# Editing a nanobody against a Flavobacteriaceae histidine kinase

An aspartate on a helix of this Flavobacteriaceae histidine kinase draws backbone hydrogen bonds from three consecutive residues of the starting nanobody. Every structure and binding effect described here is predicted, and none has been measured.

Target sequence: MNTLQDYKGFNREKSIEELQYTMLNHIESLQIVKEELQFLQFLTQAQIFNPNTMDLFERLEHFKKELDKRIHKSGKLIIDANFHANQIANKIECDELACDNYFINAHNELEQYIHQFSNQTSKFKQDLFQYFKSVIKTA

Starting nanobody: QLQLVESGGGLVQAGGSMRLSCAASRNIGNNIMGWHRQAPGKQRELVAKILIATESYADSVKGRFTISRDNTKNTVYLQMNSLKVEDTAVYYCAAYDWGGNRLYWGQGTQVTVSS

Computed backbone of the complex, before any changes:
């Protein structure tokens, strides 16, 4: 039965199930970002650029290096997020009250790393998009 | 119980490099590992941390220090490059249970950077 209490939205700490749901969503989002970065990396290697662009080689090498660093960082975060998600799944099967303290701190810290990565990568992608618009051959 | 033993400290000139090692008494593959330091008259501060794979660093050492681990040797490393006099401190290895509730410390190793 759906009641008014189901919709009150009381201030409460996150449940183990909420932690699991959130971390699985982070993993999916990280994988999508990694795939996006891999596609951008492919584009930097394609023969689509105006060869007469000033500093083209130097600018592309900078972006290629940054793409490689961010792809590796996404891979590391996915490893850590998957490990944490597995620990949460074990806690759901573990009826120990003390389990919550260990995983709440790890969950919050990992979310901060993922958020920082996502913000920095969004800014990087915008810079790369603007550069591509300026150097890709057009009609 | 988990025992941590640091090594590799000593005297080094400013601008030089040094690598610290932390040997663990058992498997640390599921631990968050870290390096802290305490300079004379200051509080102990986190320098570097490594989760299973992700590294993080204090702003004061970013770009100069690198934390790494070799789980097959139960060892954590801190590679310190471009050392400054301000890096002079006792460096402590730390191991955290995942989630940070249980903390193990080594005895520390002295690093002295001279100008």
């Amino acid at each position: 039965m759906n009641t008014l209490q189901d919709y009150k939205g009381f201030n409460r700490e996150k449940s183990i199930e909420e932690l699991q749901y959130t971390m699985l969503n982070h993993i999916e989002s990280l994988q999508i970002v990694k795939e996006e970065l891999q596609f951008l990396q492919f584009l930097t290697q394609a023969q689509i650029f105006n060869p007469n662009t000033m500093d083209l080689f130097e600018r592309l090498e900078h972006f290629k290096k940054e793409l490689d660093k961010r792809i590796h960082k996404s891979g590391k975060l996915i490893i850590d997020a998957n490990f944490h998600a597995n620990q949460i799944a074990n806690k759901i099967e573990c009826d120990e009250l003390a389990c919550d303290n260990y995983f709440i701190n790890a969950h919050n810290e990992l979310e901060q790393y993922i958020h920082q990565f996502s913000n920095q990568t969004s800014k990087f992608k915008q810079d790369l998009f603007q550069y591509f618009k300026s150097v890709i051959k057009t009609a | 119980q988990l025992q941590l033993v640091e090594s590799g400290g000593g005297l080094v000139q400013a601008g030089g490099s040094m690598r610290l090692s932390c040997a663990a008494s058992r498997n640390i593959g599921n631990n968050i590992m870290g390096w802290h330091r305490q300079a004379p008259g200051k509080q102990r501060e986190l320098v570097a941390k490594i989760l299973i794979a992700t590294e993080s660093y204090a702003d004061s050492v970013k770009g100069r220090f690198t934390i790494s681990r070799d789980n097959t040797k139960n060892t954590v490393y801190l590679q310190m490059n471009s050392l400054k006099v301000e890096d002079t401190a006792v460096y402590y290895c730390a191991a955290y249970d995942w989630g940070g509730n249980r903390l193990y410390w080594g005895q520390g190793t002295q690093v002295t950077v001279s100008s």

Numbering is sequential along each chain and follows no antibody scheme. The aspartate is target D80, and its partners are I52, A53 and T54 in the binder's CDR2 loop. Binder K49 and E55 form salt bridges with target E109 and K76, respectively. In CDR3, binder W98 rests against target F83, H84 and A106 and hydrogen-bonds to H84. Each mutant is built on the best design so far, called the baseline, and compared with it.

## L51K/W98P

Is this binder improved by L51K/W98P? It appears not; predicted binding worsens sharply.

In the baseline, CDR2 residue L51 lies against target D80 and Y113, while binder W98 covers the patch around target F83. The mutant has no reliable pose. Lysine brings a charge to a packing position, and proline removes a broad ring while constraining the backbone, so either could be responsible.

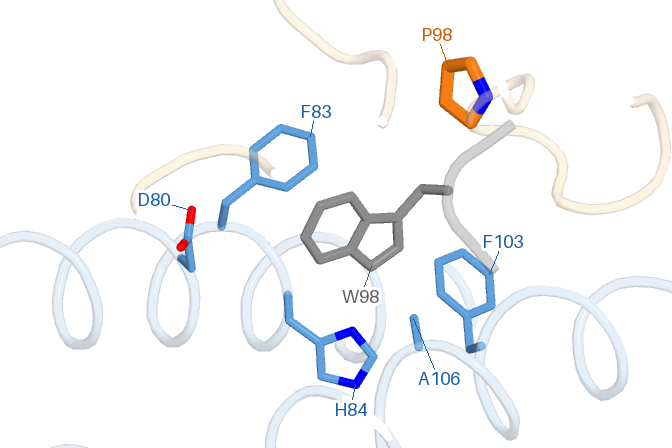
W98P is overlaid on the earlier pose near target F83, H84 and A106, with the old side chain gray, the new one orange and target residues blue. Only one of the repeated predictions is pictured each time, with dashes for its possible hydrogen bonds; only those that persist from model to model count as bonds in the text.

## T54F/S56D

Does T54F/S56D cost anything in binding? No, it gains predicted binding and becomes the baseline.

Both edits lie in CDR2. Binder F54 gives up threonine's side-chain hydrogen bond to target D80 but keeps the backbone one, and its ring extends the packing from target L77 to K73 and Y113. Binder D56, like the serine, touches and hydrogen-bonds to target Y113. Elsewhere, binder I52 gains contact with target D80, while binder W98 loses its bond to target H84 and now lies against Y102. This mutant alone cannot divide the credit.

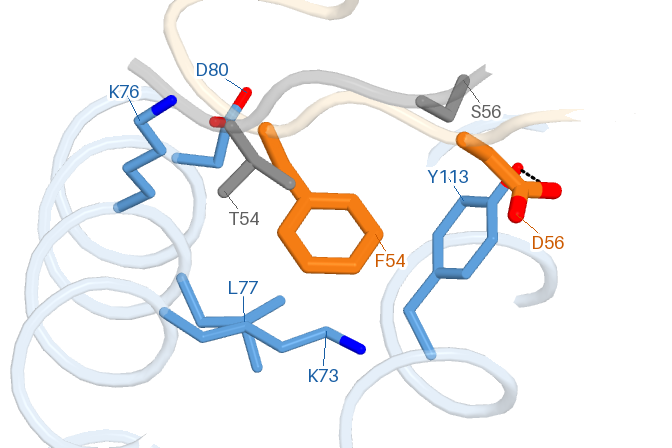
T54F/S56D is shown with target K73, K76, L77, D80 and Y113.

## W98E

Is W98E an upgrade? No, it is predicted to be a large downgrade.

The CDR3 tryptophan packs against target Y102, whereas glutamate only grazes it, and the binder shifts position. A flexible, charged side chain is probably a poor substitute for a flat aromatic surface.

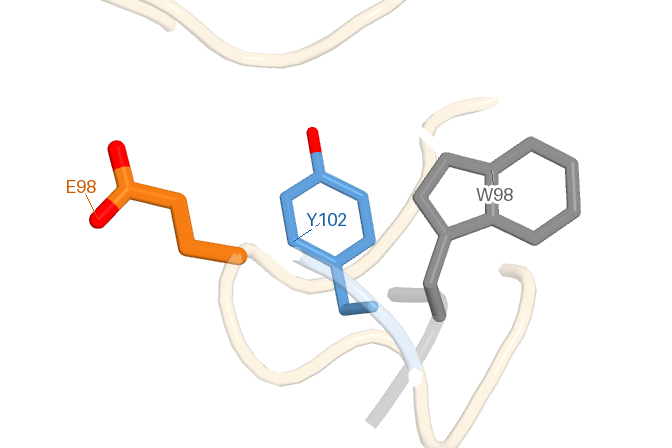
W98E is shown beside target Y102, with the old binder overlaid on the new pose.

## F54E/W98M

If the binder carried F54E/W98M, would binding get stronger? No, it is expected to weaken greatly.

Two rings disappear together: binder F54 from against target K73, L77 and Y113, and binder W98 from against target Y102. Lost aromatic packing is a plausible cause, but no dependable pose emerges and the two edits cannot be separated.

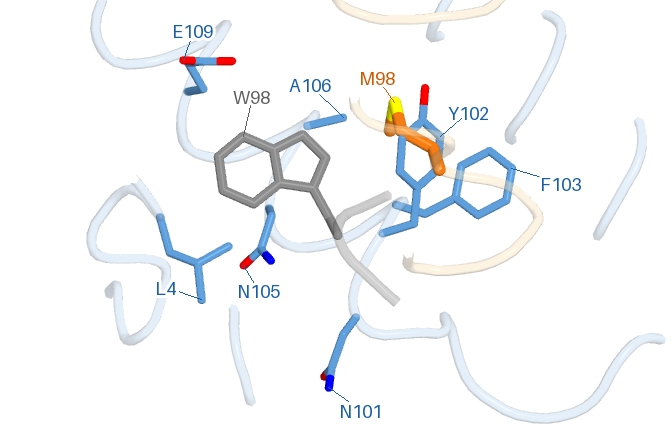
W98M is overlaid on the earlier pose near target Y102, F103, N105 and A106.

## L51V

Is it correct to say that L51V outperforms the baseline? No; its predicted binding falls far short.

Binder L51 contacts target D80 and Y113, and with valine the complex cannot be placed with confidence. Valine is still hydrophobic, but it is shorter and branches next to the backbone. That suggests reach and shape matter at this CDR2 position.

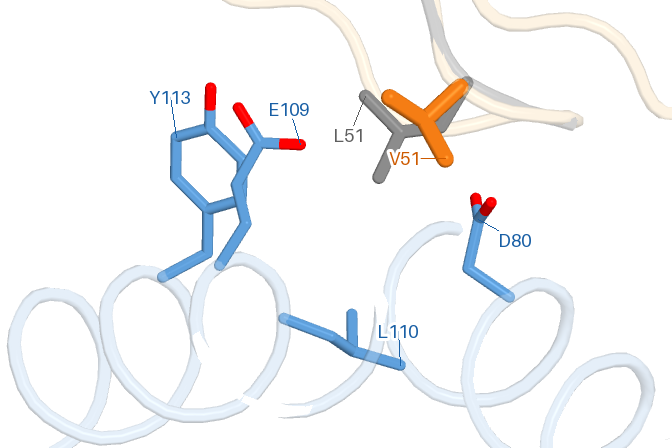
L51V is overlaid on the earlier pose near target D80, E109, L110 and Y113.

## W98H

What is W98H likely to do to binding? Likely nothing; the prediction is about level, and the baseline keeps W98.

The pose shifts, yet histidine rests against target Y102 as tryptophan does. Set beside W98E, this suggests that even a small aromatic ring can supply the packing needed here.

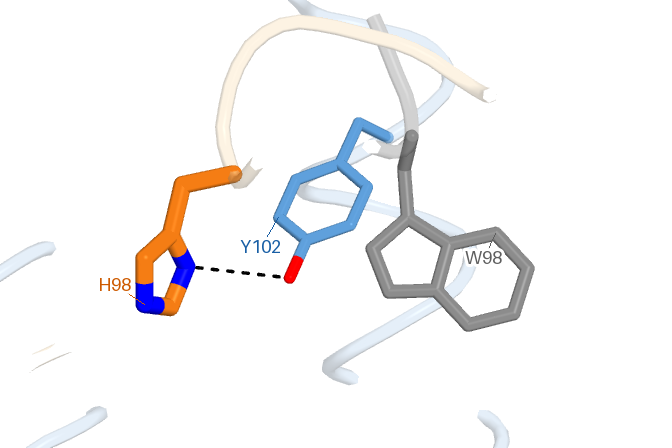
W98H is shown beside target Y102, with the old binder overlaid on the new pose.

## N30D/F54Y

Is this binder improved by N30D/F54Y? It appears not; computed binding is much worse.

N30 in CDR1 leans on target F83, and binder F54 sits among target K73, L77 and Y113. The mutant yields no trustworthy pose. A new negative charge near the target's ring could be unfavorable, or tyrosine's hydroxyl could be hard to accommodate, but neither edit is tested alone.

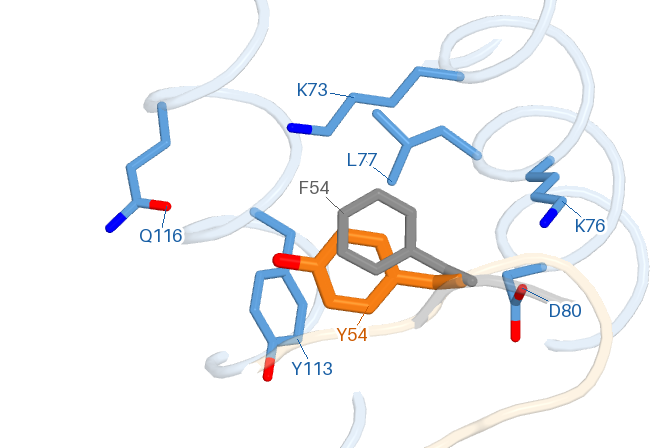
F54Y is overlaid on the earlier pose near target K73, L77, D80 and Y113.

## Y96Q

Does Y96Q cost any binding? No, modelled binding improves, and Q96 joins F54 and D56 in the baseline.

Y96 in CDR3 only brushes target Y102, and glutamine makes no lasting contact with the target. Meanwhile, binder W98 regains its hydrogen bond to target H84, and binder I52 loses its packing against target D80. The benefit is probably indirect, perhaps through the way CDR3 settles.

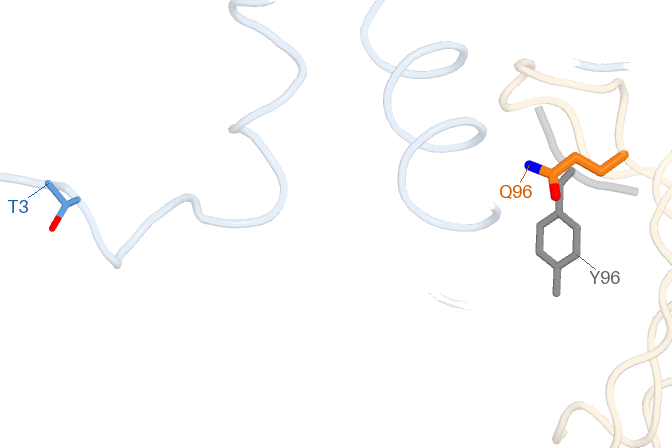
Y96Q is shown with target T3.

## F54T

Is F54T an upgrade? No, the prediction makes it more of a sidegrade, and F54 stays.

The binder's ring contacts target K76, L77 and Y113. Threonine retains the L77 packing and the backbone bond to target D80, and adds hydrogen bonds to D80 and the backbone of K76 and L77. Binder E55 also gains a backbone hydrogen bond to target K73. Polar contacts seem to make up for the lost ring.

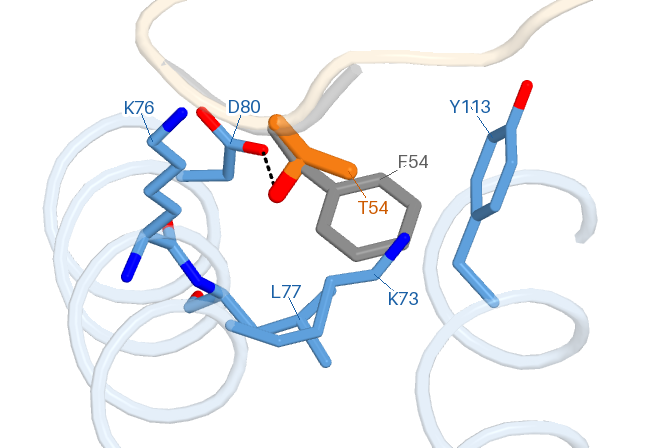
F54T is shown with target K73, K76, L77, D80 and Y113.

## D56S

If the binder carried D56S, would it bind more strongly? No, it is predicted to bind far more weakly.

Binder D56 touches and hydrogen-bonds to target Y113. Serine does both in the starting design but holds no stable contact in this background. Since restoring T54 changes little and restoring S56 costs so much, aspartate may be the more valuable half of T54F/S56D, at least with Q96 present.

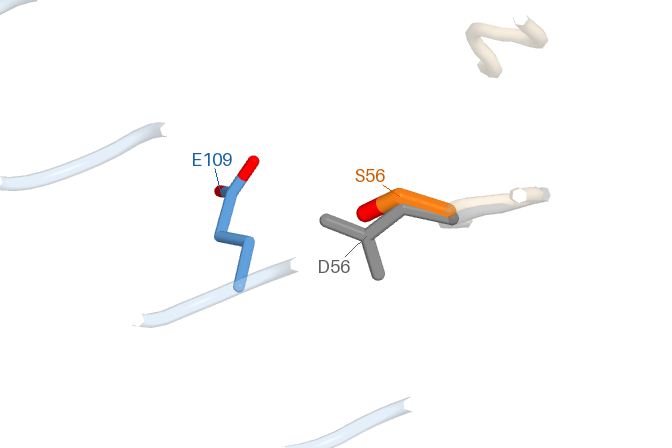
D56S is shown with target E109, with the old binder overlaid on the new pose.

## G29I/L103E

Is it correct to say that G29I/L103E outperforms the baseline? Yes; predicted binding is stronger, and both edits are carried forward.

In CDR1, G29 has no lasting target contact, and isoleucine only skims target F83. In CDR3, neither leucine nor glutamate at 103 engages the target steadily. Binder I52 even loses its backbone bond to target D80. The contacts do not explain the gain, and neither edit can be singled out.

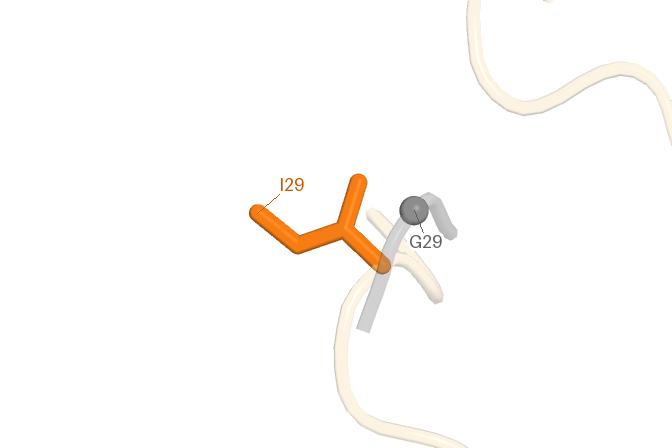
G29I is shown with no target residue close enough to be drawn.

## D56N

What is D56N likely to do to binding? Likely diminish it, according to the prediction.

Asparagine preserves the packing against target Y113 but loses the hydrogen bond, and the return of binder I52's backbone bond to target D80 does not compensate. The two side chains are similar in size, so aspartate's advantage may be its charged carboxylate, a stronger acceptor for a tyrosine hydroxyl.

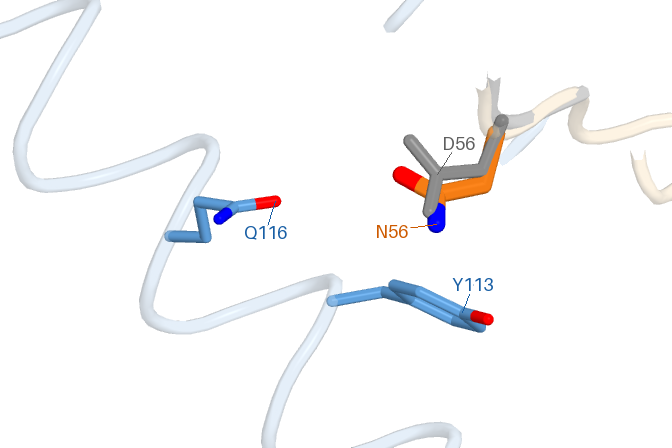
D56N is shown with target Y113 and Q116.

## A53R

Is this binder improved by A53R? It appears not; modelled binding drops steeply.

A53 in CDR2 tucks against target K76 and I79 while its backbone bonds to target D80. With arginine, no convincing pose is found. The long, positive side chain may crowd the helix, repel target K76, or both.

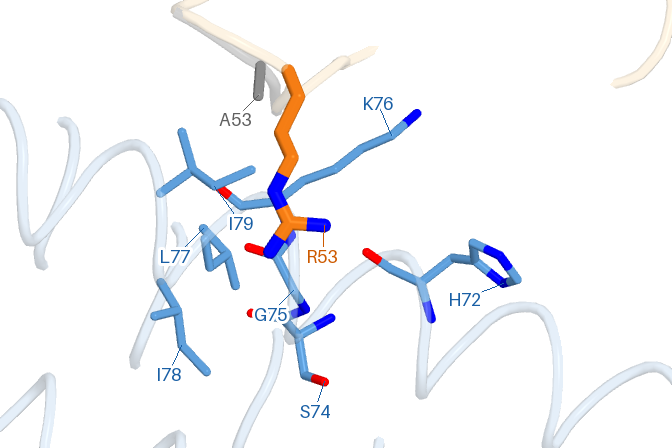
A53R is overlaid on the earlier pose near target G75, K76, L77 and I79.

## I52W/A53Q

Does I52W/A53Q cost anything in binding? Yes, a great deal of predicted binding is lost.

Binder I52 rests on target F83, next to the contact of binder A53 with target K76 and I79. Enlarging both CDR2 residues leaves the pose uncertain. Crowding at 53 would agree with A53R, although the tryptophan could also be at fault.

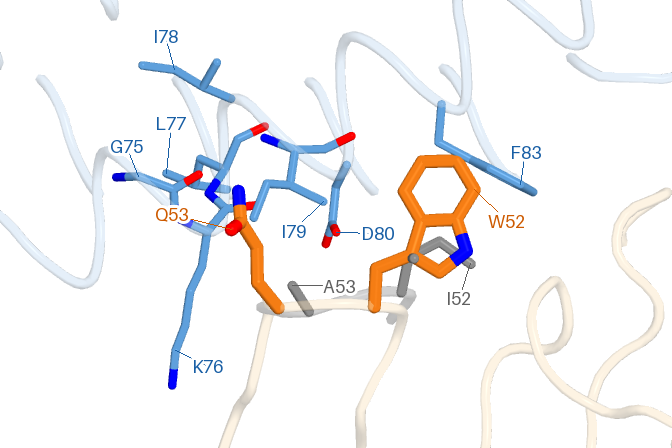
I52W/A53Q is overlaid on the earlier pose near target K76, I79, D80 and F83.

## G99F/N101G

Is G99F/N101G an upgrade? No, it is a computed downgrade.

In CDR3, G99 lightly touches target Y102 and F103, whereas phenylalanine packs against target H84, Q87 and F103. Replacing binder N101 removes its packing and hydrogen bond with target N105, leaving only a glancing contact with Y102.

The effects spread. Binder W98 loses target F103 and A106, and binder G100 loses its backbone bond with target Y102, although binder L51 and I52 gain contacts with target D80. The new contacts apparently fail to repay the disrupted CDR3 network.

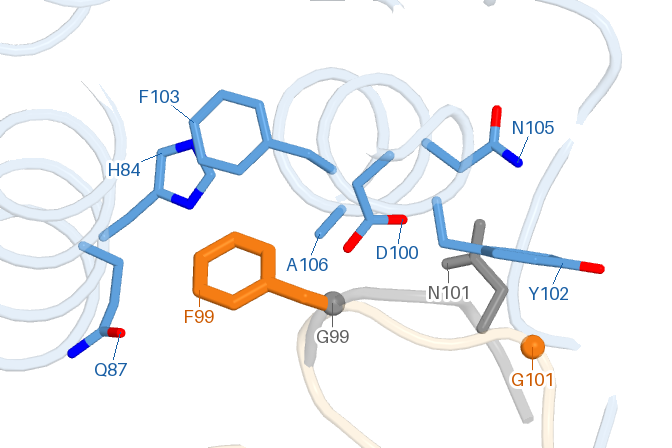
G99F/N101G is shown with target H84, Q87, Y102, F103 and N105.

## D56E/G99R

If the binder carried D56E/G99R, would binding get stronger? No, it is predicted to weaken severely.

The mutant has no reliable pose to inspect. Glutamate keeps the charge of binder D56, but its extra length could misalign the bond to target Y113. Arginine adds bulk where binder G99 just meets target Y102 and F103. Either change could account for the loss.

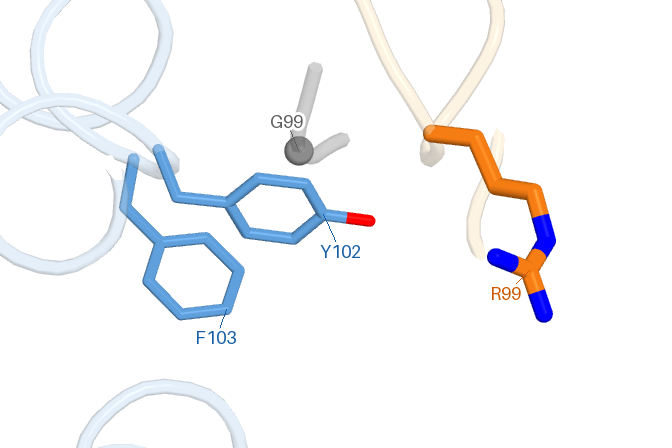
G99R is overlaid on the earlier pose near target Y102 and F103.

## I32N/K49Y

Is it correct to say that I32N/K49Y outperforms the baseline? No; it is predicted to underperform by a wide margin.

K49 in CDR2 forms a salt bridge with target E109, which I32 in CDR1 only grazes. The mutant's placement is uncertain. Tyrosine cannot replace the charge pairing, a plausible explanation, but making position 32 polar might also unsettle the loop.

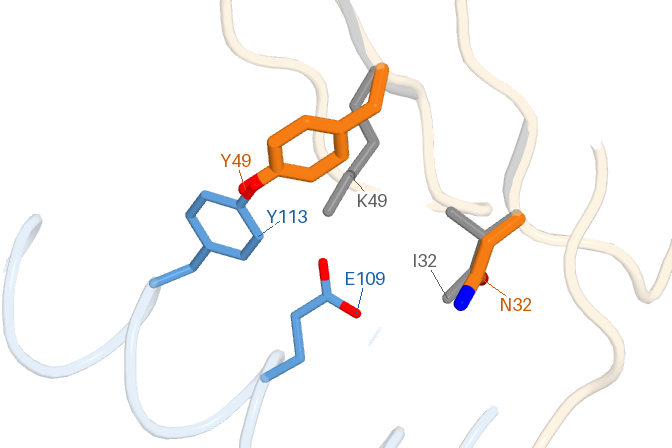
I32N/K49Y is overlaid on the earlier pose near target E109 and Y113.

## G29I/T54F/S56D/Y96Q/L103E together

The best design overall carries G29I/T54F/S56D/Y96Q/L103E. It is predicted to bind far better than the starting nanobody, and its interface is modelled with confidence.

Final sequence: QLQLVESGGGLVQAGGSMRLSCAASRNIINNIMGWHRQAPGKQRELVAKILIAFEDYADSVKGRFTISRDNTKNTVYLQMNSLKVEDTAVYYCAAQDWGGNREYWGQGTQVTVSS

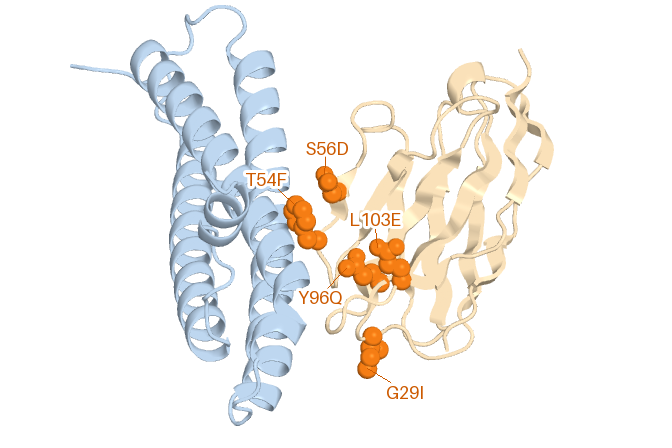
The final complex shows the target in pale blue and the binder in pale orange, with side chains that differ from the start as orange spheres.

## What this target wants from a binder

The predictions favor a closely fitted CDR2 that offers backbone hydrogen bonds to target D80. The clearest preferences are leucine at binder 51 against target Y113, a small alanine at 53 against target K76 and I79, and aspartate at 56 to hydrogen-bond with Y113. Binder 54 works through either phenylalanine's packing or threonine's hydrogen bonds. The salt bridges from binder K49 and E55 to target E109 and K76 persist, as does the packing of binder N30 and I52 on target F83, though none is tested alone.

In CDR3, the predictions favor a ring at 98: tryptophan in the final design, with histidine comparable in an earlier background. They also favor keeping binder G99, G100 and N101, which meet target Y102 and N105. Binder Q96 and the I29/E103 pair help despite making little direct contact.

The predictions argue against shortening binder 51 to valine, putting arginine at 53, replacing D56 with serine or asparagine, and putting glutamate at 98. Bulky residues at 52 or 99 and the loss of K49 also call for caution, though that evidence comes only from paired edits.